The starting design was a 94-residue helical minibinder against a cyclic nucleotide-binding domain-containing protein from Alphaproteobacteria.

Target sequence: MESMMVAATQTTRFLPFLDPAEESAVLATAPIKSFDRGQLVLDQNVMLRAIFLIEEGSVRVERKDRDQTIPLALLDAGEFFGEMSFVDGSATSARVIADTPTRLRVIDEATINNLIKKDPSFSGRLYRSIAAILSERLRLTSMHLDCLIEGIDFYSQTRAEIEAAAAKLPGADWRSDLVAAMVDRERKG

Starting design: MKKLIERVKRNKEYLEEAMEGMSEGKKKIAEFLVKKVREKLKEIVEKVEDPGLRRLYEQALLIFLHKLVKEFGLPEEVVPKIYLYAKSLVKIEQ

Backbone model:
């Protein structure tokens, strides 16, 4: 456990203003929770004050909107989530599900408060680290248009290529009138 | 390297499980989507150095993959499986 934790700590920039010894101490005190493939890790719209670091495996982040499930992210080992709700106290905006067998470090408010109690100067470095993460994310908000344009280009090009391939190979292979009819029916229904 | 190969194999198996019972046409669409997502992910990794910005490009990619999956009548559960498989292929190539 400790050897895996040290390796994972060395590959993450979870809390950039902590020195490596402080980051290791945070991770060493945080319990590991294991989840099987398909298990719900964190539900949508819950009040939870914890930050989750993925030590092994992958999770998907998705939002249920009306009768659709909208995928928001797929996170791998070394990545983290929950920091927004931890800092601002808001309810979770999405649910998190293990896509593979997954091990998570759970860094809850009690763990952080105990570390602050032992060394009050830790609080300044911790919250500066979280502020830097959030500041960077806010700064990147202006780049969302560029990212969406790339996504739209991907969508348009890929759709056109599938349709062109289907037009060249009509019949029973991989494109069928059934697929088109199902799409039309869903639109009208 | 051995862990990456194991991840590729596992993710491929998970995708194949999700495709069981699908028509041959839908399976071909799913396989084509793996190829296109892999190509786009490779571009993102090569061109975007900032991890936060890379995440935004990946989020947009995932959203539009979901739109394609719905439009062609594939089950939504294949979205994360296509994406994870494609991503593992990009990682092993690096």
């Amino acid at each position: 456990m400790e050897s895996m934790m040290v390796a994972a700590t060395q590959t993450t920039r979870f809390l950039p203003f902590l020195d490596p010894a402080e980051e290791s101490a945070v991770l060493a005190t945080a319990p590991i929770k294991s989840f099987d493939r398909g298990q719900l890790v964190l539900d949508q719209n819950v009040m939870l004050r914890a930050i989750f670091l993925i030590e092994e495996g992958s999770v998907r982040v998705e939002r249920k909107d009306r009768d659709q499930t909208i995928p928001l992210a797929l996170l791998d080992a070394g990545e983290f989530f929950g920091e927004m709700s931890f800092v601002d106290g808001s309810a979770t905006s999405a649910r998190v599900i293990a896509d593979t067998p997954t091990r998570l470090r759970v860094i809850d408010e009690a763990t952080i408060n105990n570390l602050i109690k032992k060394d009050p100067s830790f609080s300044g470095r911790l919250y500066r680290s979280i502020a830097a993460i959030l500041s960077e994310r806010l700064r990147l908000t202006s780049m969302h248009l560029d990212c969406l344009i790339e996504g739209i280009d991907f969508y348009s090009q890929t759709r056109a290529e599938i349709e062109a391939a289907a037009a060249k190979l009509p019949g029973a292979d991989w494109r069928s009138d059934l697929v088109a009819a199902m799409v039309d029916r869903e639109r009208k229904g | 390297m051995k862990k990456l190969i194991e991840r590729v194999k596992r993710n491929k198996e998970y995708l194949e499980e999700a495709m069981e019972g699908m028509s041959e046409g839908k399976k071909k669409i799913a396989e084509f989507l793996v190829k296109k997502v892999r190509e786009k992910l490779k571009e993102i990794v090569e061109k975007v150095e900032d991890p936060g910005l890379r995440r935004l490009y990946e989020q947009a990619l995932l959203i539009f993959l979901h739109k394609l999956v719905k439009e062609f009548g594939l089950p939504e559960e294949v979205v994360p499986k296509i994406y994870l498989y494609a991503k593992s292929l990009v990682k092993i190539e690096q």

Binder helices 2 and 3 lay against the target's helical region, including Cys147, Phe154, Tyr155 and Ile162. Helices 3 and 4 met the strands around target Leu74, while helix 1 reached the loops bearing target Arg37 and Thr100. All structures and effects described here were computed, and none was confirmed by experiment. Residues belong to the binder unless identified as the target's.

## Variant 1

Arg10→Leu + Ile63→Phe left predicted binding essentially unchanged and was not kept. Arg10 had rested against target Thr100, and Ile63 had grazed target Pro71. Neither replacement made a steady contact, suggesting that the original contacts contributed little.

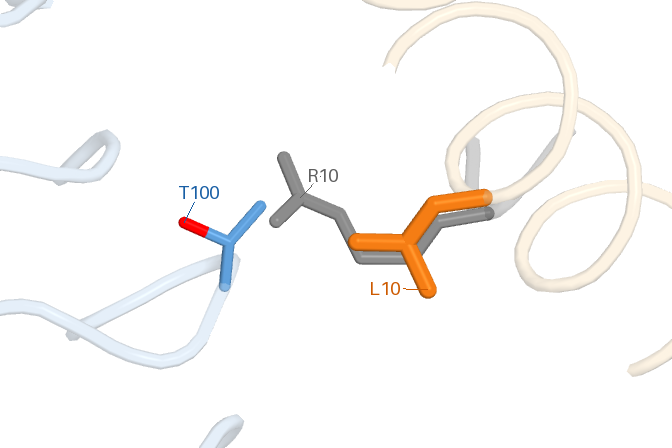
Arg10→Leu beside target Thr100, with the old side chain gray, the new one orange and the target blue. In every panel, a dashed line is a polar contact in that particular model; some don't hold up in repeat predictions, and the text doesn't count them.

## Variant 2

Relative to the starting design, Leu33→Val + Leu84→Glu lowered predicted affinity. Position 33 remained marginal, but Glu84 lost the leucine's packing against target Ser58, Leu74 and Asp99. The binder shifted, and helix 1 lost contacts with target Arg37 and Thr100. A carboxylate may be unwelcome near target Asp99, although neither mutation was tested alone.

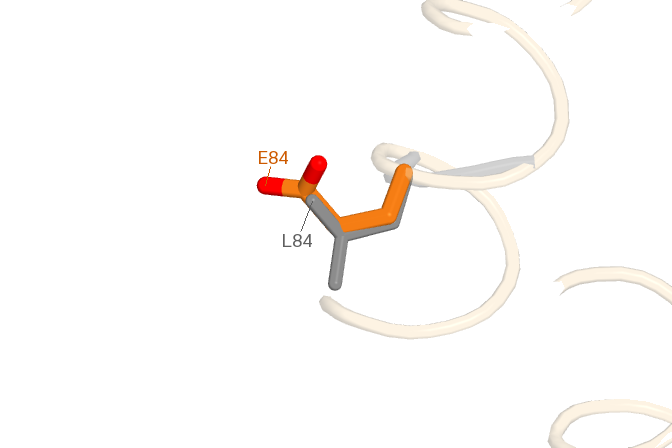
Leu84→Glu, with the previous binder superimposed on the new pose.

## Variant 3

Leu56→Tyr + Lys67→Ile yielded a looser binder in the prediction. Leu56 had nestled against target Leu140, His144 and Cys147. Tyrosine added a hydrogen bond to the backbone of target Arg137 but gave up the histidine contact, while position 67 stayed against target Tyr155. Either a poorer fit at 56 or the loss of the lysine could have been responsible.

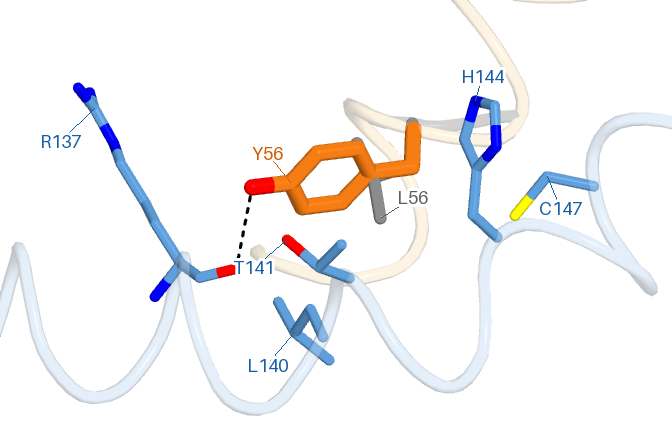
Leu56→Tyr among target Arg137, Leu140, His144 and Cys147.

## Variant 4

By the model's reckoning, the Phe32→Tyr variant bound about as well as the starting design, which was retained. The ring stayed against target Glu161 and Ile162, exchanging contact with target Thr158 for a hydrogen bond to the glutamate. That bond may have offered little advantage over bonding to water.

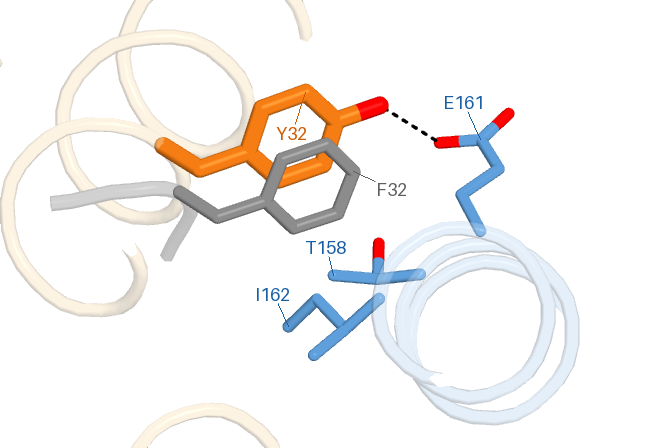
Phe32→Tyr beside target Thr158, Glu161 and Ile162.

## Variant 5

Leu53→Tyr was predicted to weaken binding. The larger ring kept the contact with target Met143 and also reached target Leu140, while Arg10 parted from target Thr100. These contacts did not readily explain the decline, since variant 1 had tolerated the same loss at position 10.

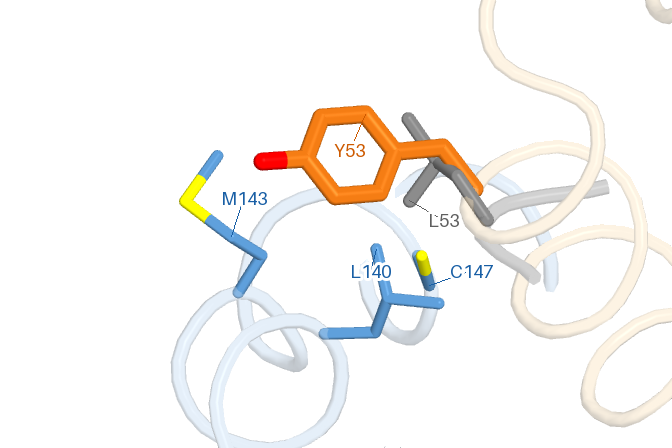
Leu53→Tyr beside target Leu140, Met143 and Cys147.

## Variant 6

With the starting design as the baseline, Gln59→Asp + Glu71→Asp raised predicted affinity, giving a new best design so far. Gln59 had only brushed target Leu72, whereas Asp59 settled against target Ala73. Asp71 preserved the hydrogen bond to target Tyr155 and the salt bridge to target Arg159, but no longer lay close to target Glu163. The shorter acid plausibly eased repulsion while keeping the attraction, though either mutation could have supplied the gain.

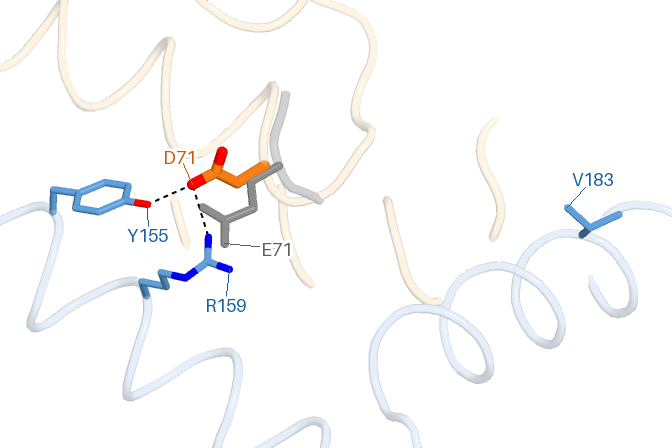
Glu71→Asp beside target Tyr155, Arg159 and Val183.

## Variant 7

Glu17→Ala, applied to this new design, yielded a much looser binder in the model. Alanine removed the salt bridge to target Arg37 and made no steady contact. New contacts elsewhere, including a bridge from Lys81 to target Asp99, did not compensate, suggesting that Glu17 anchored helix 1.

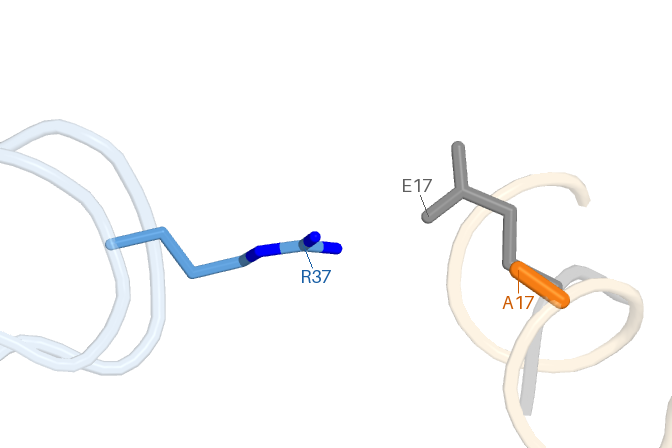
Glu17→Ala opposite target Arg37.

## Variant 8

The Glu17→Lys variant was computed to be a far weaker binder than the best design so far. The bridge to target Arg37 again disappeared, as did the packing of Tyr14 against that arginine. Because neutral and positive replacements both fared badly, the missing negative charge was the likely common cause.

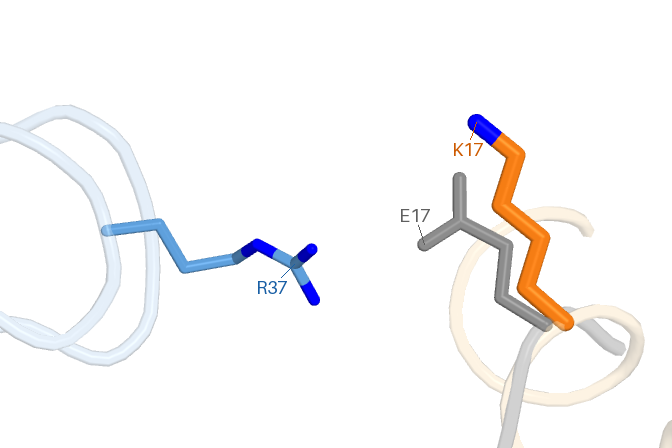
Glu17→Lys opposite target Arg37.

## Variant 9

Leu56→Gln + Leu84→Asp weakened modelled binding. Gln56 hydrogen-bonded to the backbone of target His144 but retained packing only against target Cys147, and Asp84 lost the contacts with target Ser58 and Asp99. As in variant 2, an acid at 84 accompanied a shifted pose and the release of target Arg37. Both sites appeared to prefer leucine, although their effects were not separated.

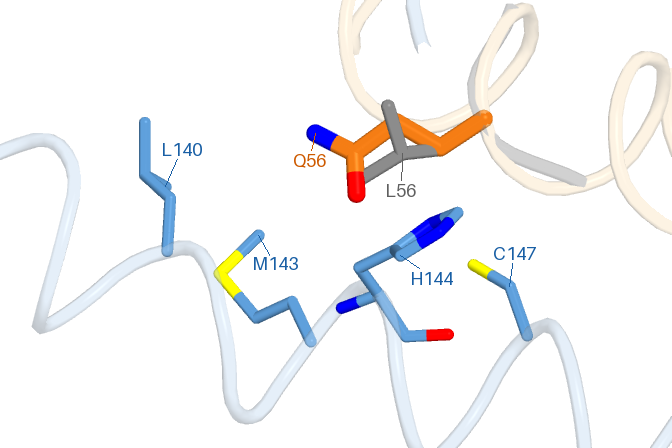
Leu56→Gln near target Leu140, Met143, His144 and Cys147, with the previous binder superimposed on the new pose.

## Variant 10

Compared with the best design so far, Pro80→Ile raised predicted affinity and was carried forward. Isoleucine touched the same target residues as proline, namely Arg60, Leu74 and Asp99, while Leu84 moved from target Ser58 and Asp99 to target Thr100. The branched side chain may have filled the site better, or removing proline may have let helix 4 settle differently.

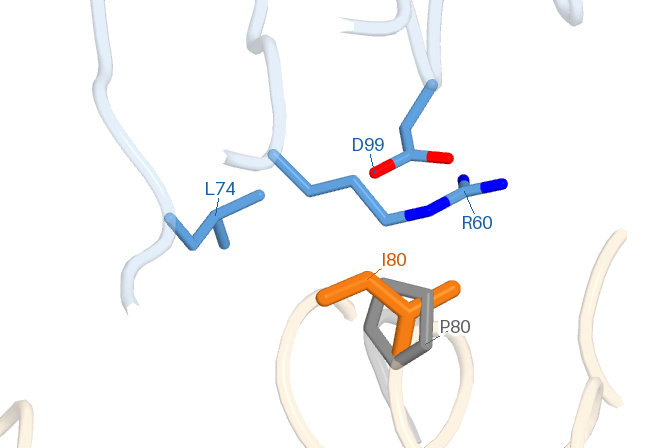
Pro80→Ile against target Arg60, Leu74 and Asp99.

## Variant 11

Tyr14→Asp + Lys70→Thr produced a design expected to bind much more loosely. Tyr14 had lain against target Arg37 and Thr100. Aspartate formed a salt bridge with the arginine, but the aromatic packing and the Glu17 bridge were lost. Position 70 only skimmed target Gln68 in either form, making position 14 the likelier cause.

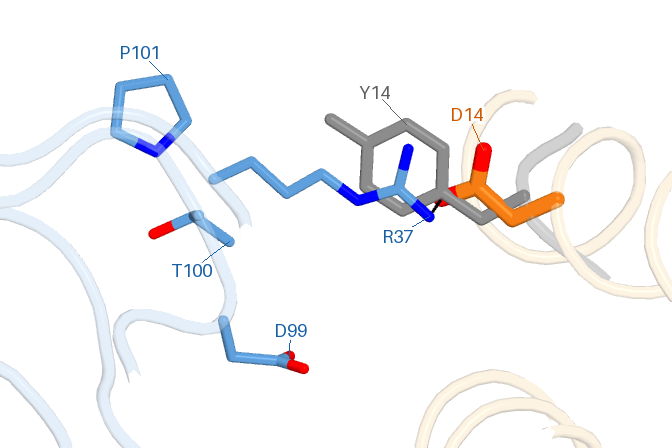
Tyr14→Asp among target Arg37, Asp99, Thr100 and Pro101.

## Variant 12

The model rated the Ala60→Tyr variant a far weaker binder than the best design so far. Alanine had sat against target Cys147, and tyrosine added packing with target His144 and Leu148 and a hydrogen bond to the histidine. However, Leu56 lost target Leu140, and both Arg10 and Leu84 lost target Thr100. The bulky ring probably disturbed the wider fit from a site where the helices approached closely.

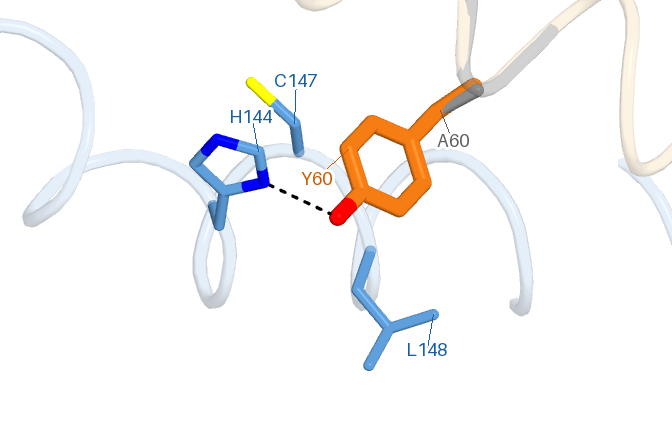
Ala60→Tyr against target His144, Cys147 and Leu148.

## Variant 13

Phe64→Met + Leu68→Asn weakened predicted binding. Met64 still touched target Gly151 and Ile152 but no longer target Tyr155. Asn68 kept only that tyrosine, giving up target Phe154, Thr158 and Arg159. Together, the mutations likely left this largely nonpolar stretch of target helix less well covered.

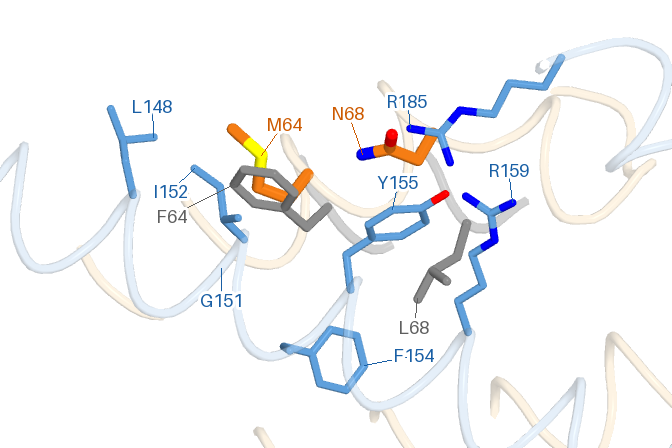
Phe64→Met + Leu68→Asn facing target Gly151, Ile152, Phe154, Tyr155 and Arg159.

## Variant 14

Against the best design so far, Tyr14→Arg + Gly25→Glu sharply lowered computed affinity. Arg14 bridged to target Asp99 but placed a positive charge beside target Arg37, and both the tyrosine's contact with target Thr100 and the Glu17 bridge vanished. Glu25 lost the glycine's faint contacts with target Asp173 and Trp174. The result again pointed to Tyr14, without isolating it.

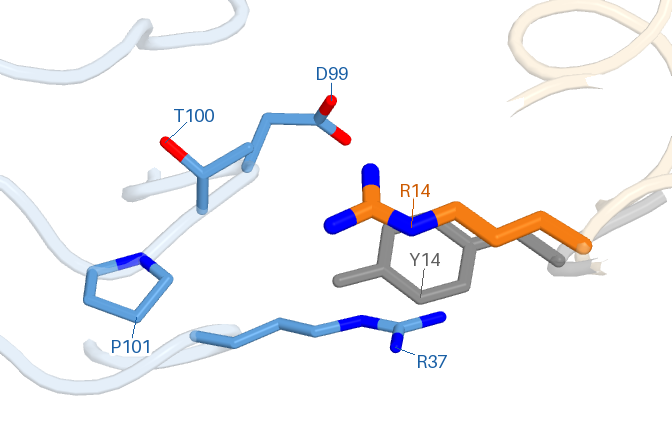
Tyr14→Arg among target Arg37, Asp99, Thr100 and Pro101.

## Variant 15

Lys67→Val + Lys81→Arg yielded a much looser predicted binder. Val67 stayed against target Tyr155 and removed a positive charge near target Arg185. Arg81 gained a bridge to target Asp99 but lay near both target Arg37 and Arg60, whereas lysine had approached only the former. Tyr14, Ile80 and Leu84 all lost contacts with the target's Asp99–Thr100 loop. Crowded positive charges may have unsettled this region, though a cost at position 67 could not be excluded.

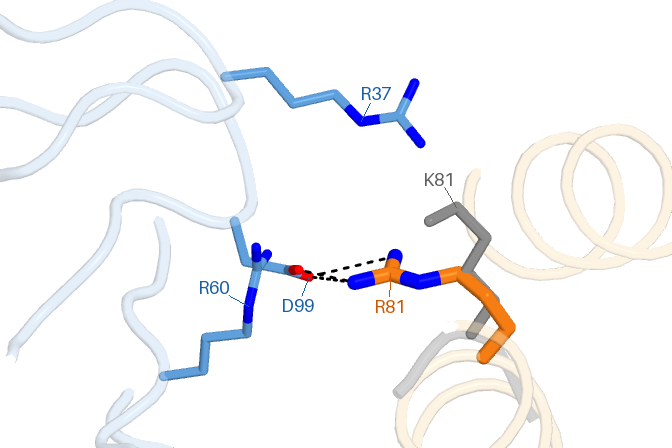
Lys81→Arg near target Arg37, Arg60 and Asp99.

## Variant 16

By the model's estimate, the Lys26→Glu + Tyr83→Phe variant was a stronger binder than the best design so far, and both mutations were kept. Glu26 gave up the lysine's contact with target Asp177. Phe83 remained against target Leu74, whose backbone gained a hydrogen bond from Lys87. Removing the hydroxyl may have suited this nonpolar contact, but neither mutation could be credited individually.

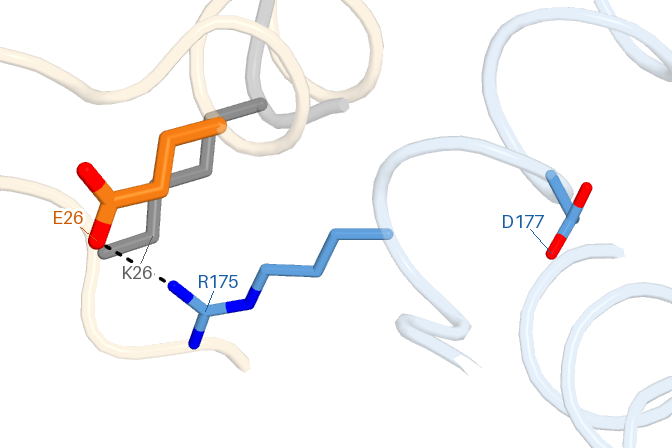
Lys26→Glu near target Arg175 and Asp177.

## Variant 17

Lys28→Ala + Lys81→Asp left modelled binding about the same and was not adopted. Position 28 switched from target Val183 to target Met182. Asp81 turned a like-charge approach to target Arg37 into a salt bridge, but Glu17 lost its own bridge to that residue. One acidic partner may simply have replaced another.

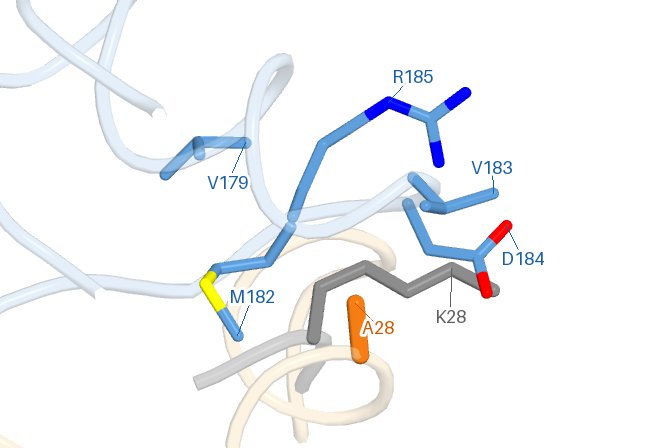
Lys28→Ala near target Val179, Met182 and Val183.

## The final design and the target's preferences

The best design overall carried Lys26→Glu + Gln59→Asp + Glu71→Asp + Pro80→Ile + Tyr83→Phe. It was predicted to bind far more strongly than the starting design, and its interface was modelled with confidence.

Final design: MKKLIERVKRNKEYLEEAMEGMSEGEKKIAEFLVKKVREKLKEIVEKVEDPGLRRLYEDALLIFLHKLVKDFGLPEEVVIKIFLYAKSLVKIEQ

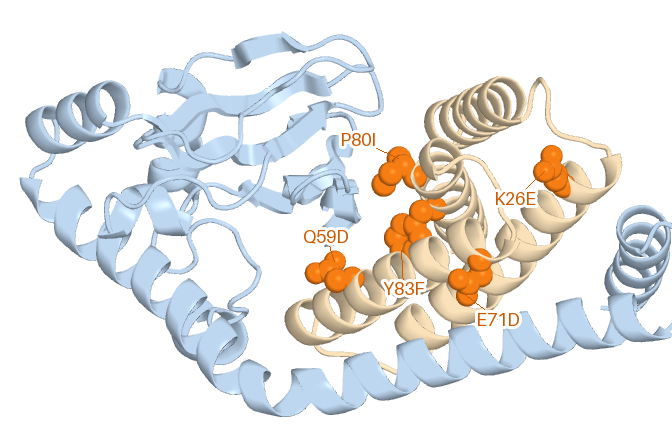
The final complex, with the target pale blue, the binder pale orange and side chains that differ from the start as orange spheres.

Along the target's helical region, the predictions favored a nonpolar face on helix 3: leucines at 53 and 56, a small residue at 60, and large hydrophobic residues at 64 and 68 around target Tyr155. At the edge of that face, Asp71 paired with target Arg159 while avoiding target Glu163. On the strands, the favored design placed Asp59 against target Ala73, and Ile80, Phe83 and Leu84 against target Leu74. Of the retained mutations, only Pro80→Ile was tested alone.

At the target's loops, the predictions favored an acidic partner for target Arg37, supplied by Glu17, with the ring of Tyr14 alongside. They argued against tyrosine at 53 or 60 and against leaving that arginine unpaired. With less certainty, because the evidence came from paired mutations, they also disfavored charged residues at 14, acids at 84, arginine at 81 and branched nonpolar replacements for Lys67. An added hydrogen bond or salt bridge generally brought no predicted benefit when it displaced existing packing.